Client: The target is a DUF4178 domain-containing protein from a Cloacimonadota bacterium, possibly just one domain of it: MLMPLRVGNFWIYGAGFTDDESNLFDGFKIEITGKLEIQYNETEKEVFVFRLSELQGEEWSFLQNVWFNYEDNGLYLYYYNPNTPYEILRVMIHRNPMEIGDEWQSVMNEEASCTENEIEITTNAGMFDCYEITSSNGKGYFCPEVGFVKGLFYIAFWHVINTSLIEYGTTD

The starting design is a 116-residue nanobody: EVQLVESGGGLVQAGGSLRLFCAASGFTFDDYIDAWLRQAPGKRREWVALIYPSGRTKYADSVKDRFTISRDNAKNTVSLQMNSLKPEDTAIYFCAREFPVFGILWGQGTQVTVSS

The two are predicted to dock like this:
């Protein structure tokens, strides 16, 4: 399991940049703050609530909440259909289990693939053995029992952010 | 059915100002990120400005201090005030609305042309 889902888990990332290298955030934090029940395809589903925050000076400022959970084949983001706001849709973030050559449709209709495994990635939070996920916008690195550590990360629409993990905490 | 409709584009002289409007209809939630993006001929679409549910704003470096995004929740509108316009601001401008990350609704676009 690449991203461990438990209430209280958190990840802190450094500065993030857009495709044109504009600075978007000086820092970014993800916290799993709770769970809730949603209706997906007429079935109740439990999702984890990810609280997204940005660094303003020395303070964390709330941006938005997003919804994630694992299904049998991968980690999914759940979101409201923009055309019918009471309908909930989902999109796969990554496969689970993950194998080199795996392909899926990801956010923004990107074709994503696993192009490498056991690649060593160094960040300010440490060194990790990761899977490399490649799309047309570049590469992101997801590491077993850690989650996203470096590369391209979608945190607002249209934008691909190049960032790296600074600190994280997972609870038992 | 939900829609975003842009207006306010047109021809303007360099150094001039223009205000774009985006009218939203059919929405029943107020936790959106609203944005303006633009696409110049032969270039890919680039973000310009965004406004979070909290009211916090972000701007691309190329427009910082010249453009201002604002939202009027009572009128369900988003606007972009563009000052000190340059020929390189010539593009089709799109408004967009995101429903918790990656649920994105797009407008059809409005042309802005800045003459030198």
């Amino acid at each position: 399991m690449l991203m461990p889902l438990r209430v209280g888990n958190f990840w802190i990332y450094g500065a993030g940049f857009t495709d044109d290298e504009s600075n978007l955030f000086d820092g970014f934090k993800i916290e799993i703050t709770g769970k809730l029940e949603i209706q997906y395809n007429e079935t109740e589903k439990e999702v984890f609530v990810f609280r997204l925050s940005e660094l303003q000076g020395e303070e964390w400022s709330f941006l938005q909440n997003v919804w994630f959970n694992y299904e049998d084949n991968g980690l999914y983001l759940y979101y409201y259909n923009p055309n019918t706001p009471y309908e909930i849709l989902r999109v796969m973030i990554h496969r689970n289990p993950m194998e080199i050559g795996d392909e899926w449709q990801s956010v923004m209709n990107e074709e994503a693939s696993c192009t490498e495994n056991e690649i060593e990635i160094t960040t300010n939070a440490g060194m990790f053995d990761c899977y490399e996920i490649t799309s047309s916008n570049g590469k992101g690195y997801f590491c077993p029992e850690v989650g996203f550590v470096k590369g391209l990360f979608y945190i607002a629409f249209w934008h691909v952010i190049n960032t790296s993990l600074i600190e994280y905490g997972t609870t038992d | 059915e939900v829609q975003l409709v842009e207006s306010g584009g047109g021809l303007v002289q360099a150094g001039g100002s223009l205000r774009l409007f985006c009218a939203a209809s059919g929405f029943t939630f107020d936790d959106y990120i609203d944005a303006w993006l633009r696409q110049a001929p032969g270039k890919r679409r680039e973000w310009v400005a965004l406004i979070y549910p909290s009211g916090r704003t972000k701007y691309a470096d190329s427009v910082k201090d010249r453009f201002t995004i604002s939202r009027d929740n009572a009128k369900n509108t988003v606007s972009l005030q563009m000052n000190s316009l340059k020929p390189e601001d010539t593009a089709i401008y799109f408004c967009a609305r995101e429903f918790p990350v990656f649920g994105i609704l797009w407008g059809q676009g409005t042309q802005v042309t800045v003459s030198s």

How does it sit on the target?

Consultant: It has no reliable predicted placement. All structures and outcomes here are computed rather than measured, so real binding may differ. Residues are numbered sequentially along each chain, not by an antibody scheme.

Client: The first trial makes F102W and G103W in the binder's CDR3 loop. True or false: this outperforms the starting design.

Consultant: False, the two are predicted to tie. Neither settles into a dependable pose, so there are no contacts to compare. The starting design stays.

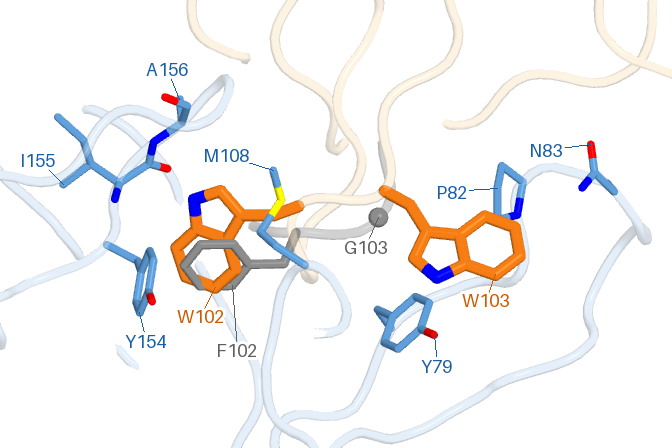
F102W and G103W with target Tyr79, Pro82, Met108 and Tyr154; in close-ups, old side chains are gray, new ones orange and target residues blue. Throughout, dashed lines are the polar contacts of just the one model drawn; some don't hold up in repeat predictions, and the text doesn't count them.

Client: What is the expected outcome of F102D alone?

Consultant: Likely improved binding, and the substitution is kept. The binder now has a defined pose, yet its Asp102 only grazes target Asn109. That contact doesn't explain why a small acidic side chain beats phenylalanine here.

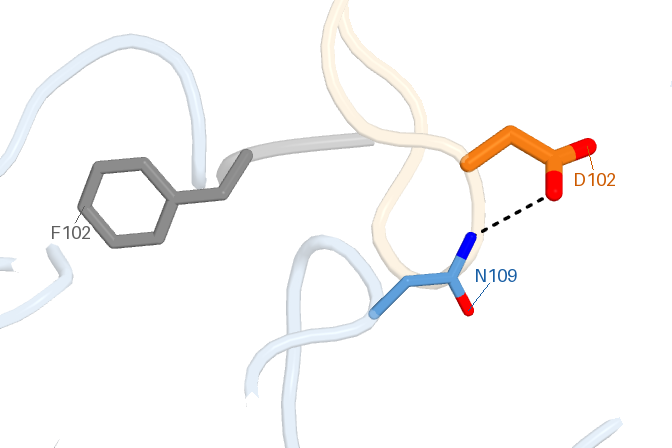
F102D with target Asn109, the old binder superimposed on the new pose.

Client: Imagine adding only R56Y, in CDR2. How does affinity compare with the best design so far?

Consultant: Predicted affinity is higher, so R56Y is carried forward. Binder Arg56 forms a salt bridge with target Glu54, hydrogen-bonds to Gln56 and rests against Leu63. Tyr56 instead hydrogen-bonds to Glu54 and lies against Glu54, Ser61 and Leu63. Its ring may fit this partly greasy patch better while keeping a polar link, enough to outweigh binder Lys58 losing touch with target Leu24 and Phe25.

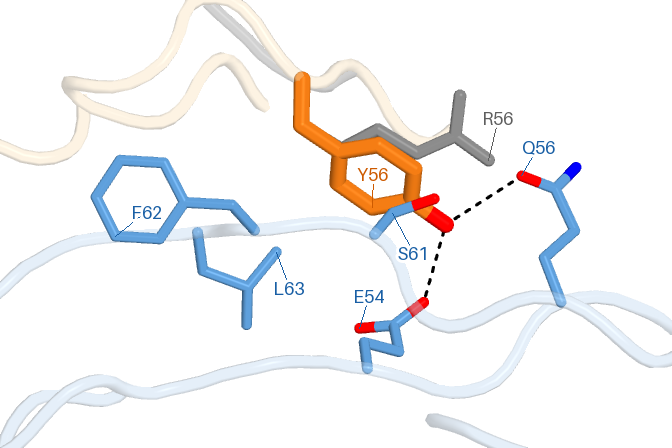
R56Y with target Glu54, Gln56, Ser61 and Leu63.

Client: How should a variant with F27T in CDR1 and P100V in CDR3 rank?

Consultant: Far below the best design so far in predicted binding. Binder Phe27 sits against target Asn83, Thr84 and Pro85, while binder Pro100 contacts target Leu77 and Tyr79 and shares a backbone hydrogen bond with Met108. The variant has no reliable placement. Losing either the aromatic ring or proline's rigidity could be responsible.

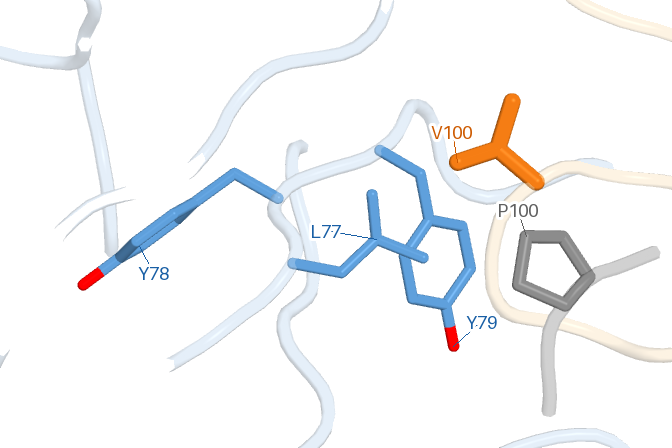
P100V with target Leu77, Tyr78 and Tyr79, the variant superimposed on the earlier pose.

Client: Does combining I33L in CDR1 with F99I in CDR3 reduce the binder's hold?

Consultant: Yes, the predicted hold is greatly reduced. Binder Ile33 nestles against target Ala156 and Trp158, and binder Phe99 against target Pro82. After the substitutions, the pose is uncertain. Both replacements remain hydrophobic, which suggests that shape matters at one or both positions.

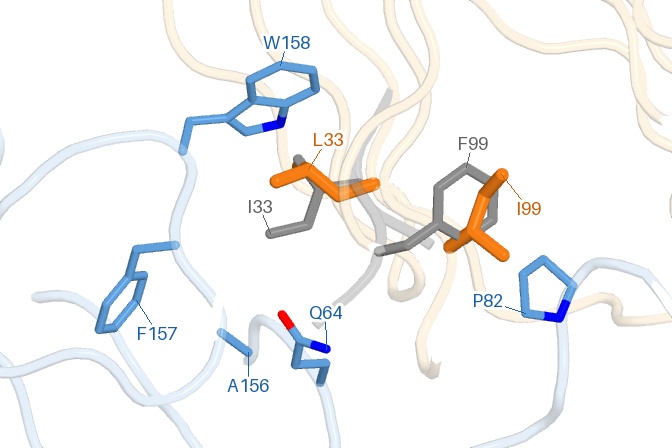
I33L and F99I with target Pro82, Ala156 and Trp158, the variant superimposed on the earlier pose.

Client: Predict the consequence of L50I, Y56H and D102G for target engagement.

Consultant: Probably far weaker engagement, with no settled pose. Beforehand, binder Leu50 in CDR2 leans on target Trp158, binder Tyr56 covers target Glu54, Ser61 and Leu63, and binder Asp102 brushes target Pro82 and Asn109. This trial replaces both residues that brought earlier gains, a plausible cause, though no substitution's share is isolated.

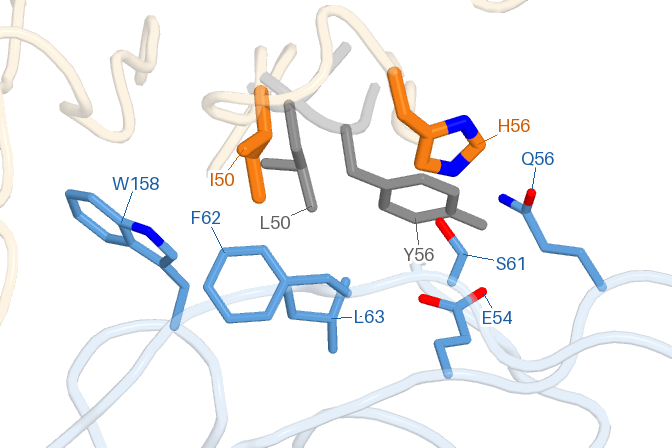
Y56H and L50I with target Glu54, Ser61, Leu63 and Trp158.

Client: True or false: I33F with I104V outperforms the best design so far.

Consultant: False, it is predicted to underperform. Binder Ile33 and Ile104 both touch target Trp158, and Ile33 also meets Ala156. In the variant, Phe33 finds no consistent partner and Val104 only skims target Met108. Lost packing around the tryptophan may explain the decline.

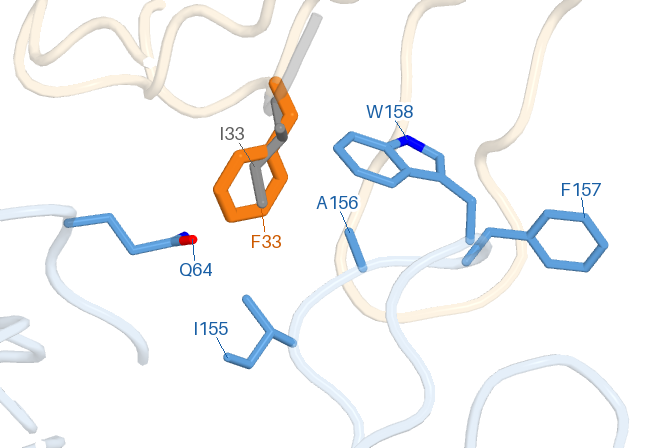
I33F with target Gln64, Ala156, Phe157 and Trp158.

Client: What binding outcome is expected from Y56R with V101I?

Consultant: Likely impaired. Binder Arg56 regains its salt bridge to target Glu54 and hydrogen bond to Gln56, but lacks tyrosine's contact with Ser61. Binder Val101 touches target Tyr79 and Val91 and hydrogen-bonds through its backbone to Asn109, whereas Ile101 meets Val107 and Tyr154. The pose shifts, making some new contacts but separating binder Leu50 from target Trp158. Undoing R56Y probably contributes to the loss.

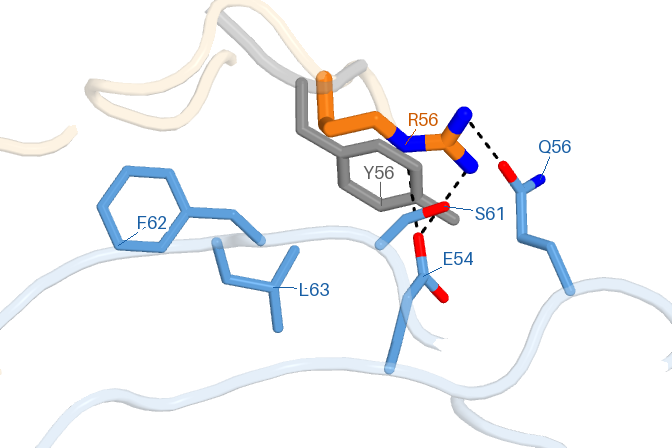
Y56R with target Glu54, Gln56, Ser61 and Leu63.

Client: Imagine a version differing only by F27G. How does its affinity compare?

Consultant: Predicted affinity is much lower. Glycine removes the ring that rests on the target's loop from Asn83 to Pro85, and the binder loses its defined placement. This single substitution suggests that Phe27 is an anchor, although added flexibility in CDR1 may also hurt.

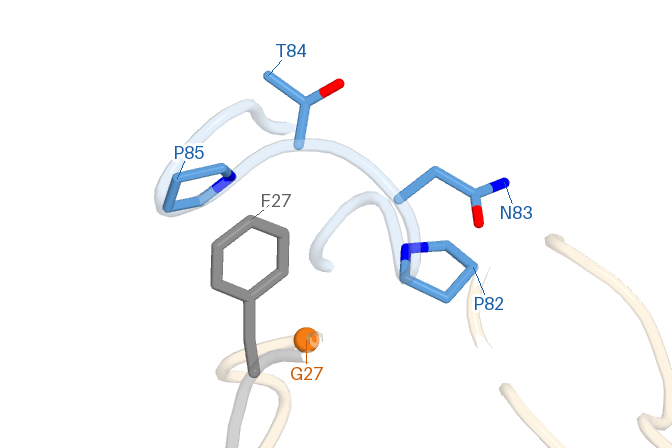
F27G with target Asn83, Thr84 and Pro85, the variant superimposed on the earlier pose.

Client: Where does L50F with A96D rank?

Consultant: Far below the best design so far in modelled binding. Binder Leu50 and Ala96 both lie against target Trp158, and the variant has no trustworthy pose. A larger ring could crowd the tryptophan, or aspartate could bury an unpaired charge beside it. The trial can't separate these possibilities.

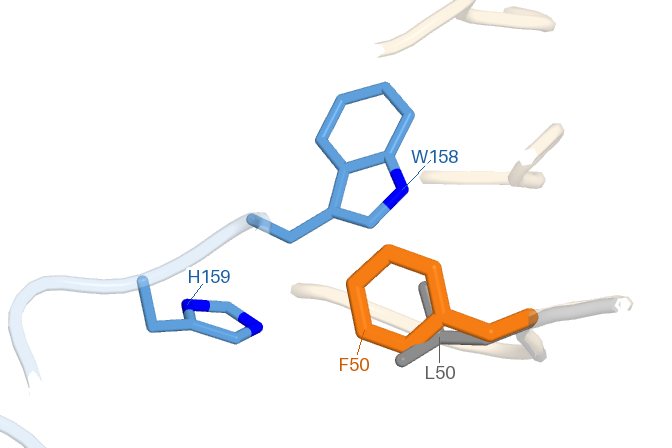
L50F with target Trp158 and His159, the variant superimposed on the earlier pose.

Client: Does Y32D with P100Y loosen the hold?

Consultant: Yes, the computed hold is much weaker. Binder Tyr32 only brushes target Tyr80, Asn81 and Pro82, while binder Pro100 has its contacts with target Leu77, Tyr79 and Met108. No clear pose survives. Tyrosine may be too bulky at position 100, but the new charge at 32 could also be responsible.

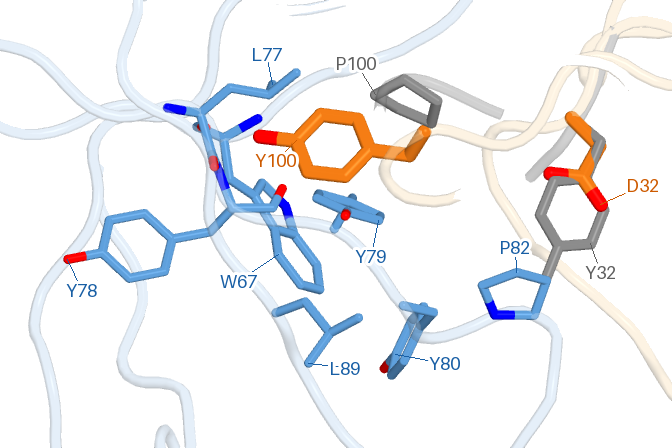
P100Y and Y32D with target Leu77, Tyr79, Tyr80 and Pro82, the variant superimposed on the earlier pose.

Client: Predict what F27H does to engagement.

Consultant: Probably far weaker engagement. Histidine keeps a flat ring where binder Phe27 meets target Asn83, Thr84 and Pro85, yet the placement becomes unreliable. Since histidine is smaller and more polar, the site seems to favor phenylalanine's hydrophobic face over just any ring.

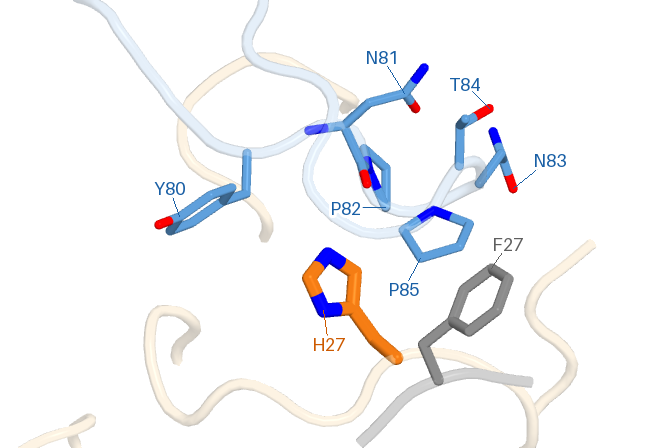
F27H with target Asn83, Thr84 and Pro85, the variant superimposed on the earlier pose.

Client: True or false: L50D with E98Q outperforms the best design so far.

Consultant: True, it is predicted to bind better, and both substitutions are kept. Binder Asp50 retains leucine's contact with target Trp158 and adds hydrogen bonds to Trp158 and His159. Binder Glu98 touches target Phe157 and Trp158 and hydrogen-bonds to their backbones. Gln98 keeps the Phe157 bond, lies against Ala156 and Trp158, and bonds through its own backbone to target Gln64.

The pose also shifts: binder Pro53 gains target Phe62, while binder Ser54 loses its hydrogen bonds to target Leu63. Better polar pairing around Trp158 may explain the gain, but neither substitution can take sole credit.

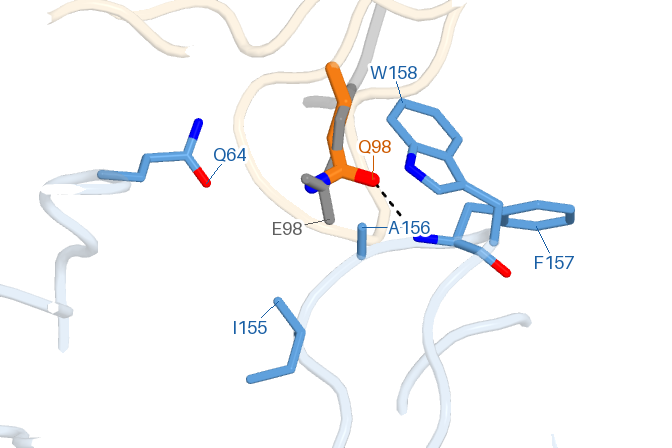
E98Q with target Gln64, Ala156, Phe157 and Trp158, the old binder superimposed on the new pose.

Client: Report the expected outcome of S54M, P100A and G103S together.

Consultant: Likely improved binding, so all three are carried forward. Binder Met54 trades serine's hydrogen bond to the backbone of target Phe62 for packing against that residue. Binder Pro100 rests on target Val66, Leu77 and Tyr79, whereas Ala100 only grazes Gln64, Val66 and Tyr79. Binder Ser103 turns glycine's glancing contacts into packing against target Tyr79 and a hydrogen bond to the Tyr80 backbone.

Elsewhere, binder Gln98 and Phe99 gain hydrogen bonds to target Ile155 and Gln64 respectively, though binder Asp50 loses its packing against Trp158. CDR3 may be settling more favorably, but the individual contributions are unknown.

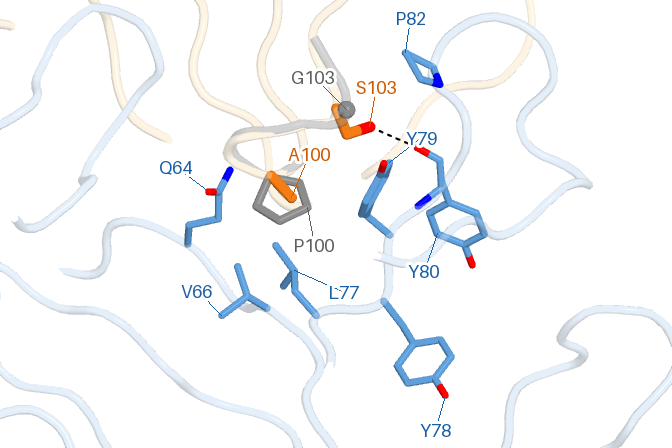
P100A and G103S with target Gln64, Val66, Leu77, Tyr79 and Tyr80.

Client: Imagine that design with D50L, Y56R and A100S. How does its affinity compare?

Consultant: Expected affinity is much lower. Binder Leu50 touches target Phe157 but cannot make aspartate's hydrogen bonds to Trp158 and His159. Binder Arg56 forms a salt bridge with target Glu54 but gives up tyrosine's contacts with Ser61 and Leu63. Binder Ser100 rests against target Tyr79, which alanine only grazes. Binder Ile33 and Ala35 also switch from target Trp158 to Phe157, so a disturbed fit around the tryptophan may compound the loss of Tyr56.

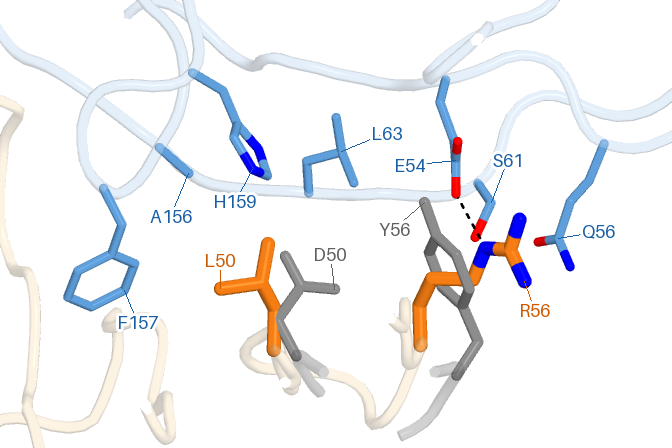
Y56R and D50L with target Glu54, Gln56, Leu63, Phe157 and His159.

Client: Which design is best overall?

Consultant: The one carrying L50D, S54M, R56Y, E98Q, P100A, F102D and G103S. It is predicted to bind far better than the start, with a confidently modelled interface.

Its sequence is: EVQLVESGGGLVQAGGSLRLFCAASGFTFDDYIDAWLRQAPGKRREWVADIYPMGYTKYADSVKDRFTISRDNAKNTVSLQMNSLKPEDTAIYFCARQFAVDSILWGQGTQVTVSS

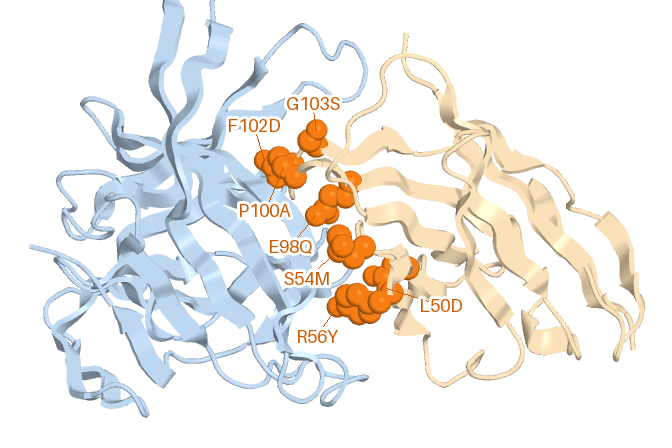
The whole final complex, with the target pale blue, the binder pale orange and side chains that differ from the start as orange spheres.

Client: What does this target want from a binder?

Consultant: The predictions favor a close fit around target Trp158, supplied by binder Ile33, Ala35, Leu37, Trp47, Ala96 and Gln98. Binder Asp50 and Gln98, favored as a pair, add hydrogen bonds there, while Ile104 and Trp106 cover target Phe157.

Along the target's strands, they favor tyrosine over arginine at binder position 56, combining a hydrogen bond to Glu54 with packing against Ser61 and Leu63. Binder Lys58 supplies the salt bridge to Glu54. They also favor phenylalanine at 27 against target Pro85, and aspartate at 102, which ends up touching target Tyr79 and Val107 and bonding to the Met108 backbone. The binder's hydrophobic Met54 and small Ala100 and Ser103 are supported only as a group.

The clearest thing to avoid is a smaller or more polar residue at 27. Combined substitutions also caution against reshaping Ile33, adding bulk at 50 or 100, or placing a charge at 96.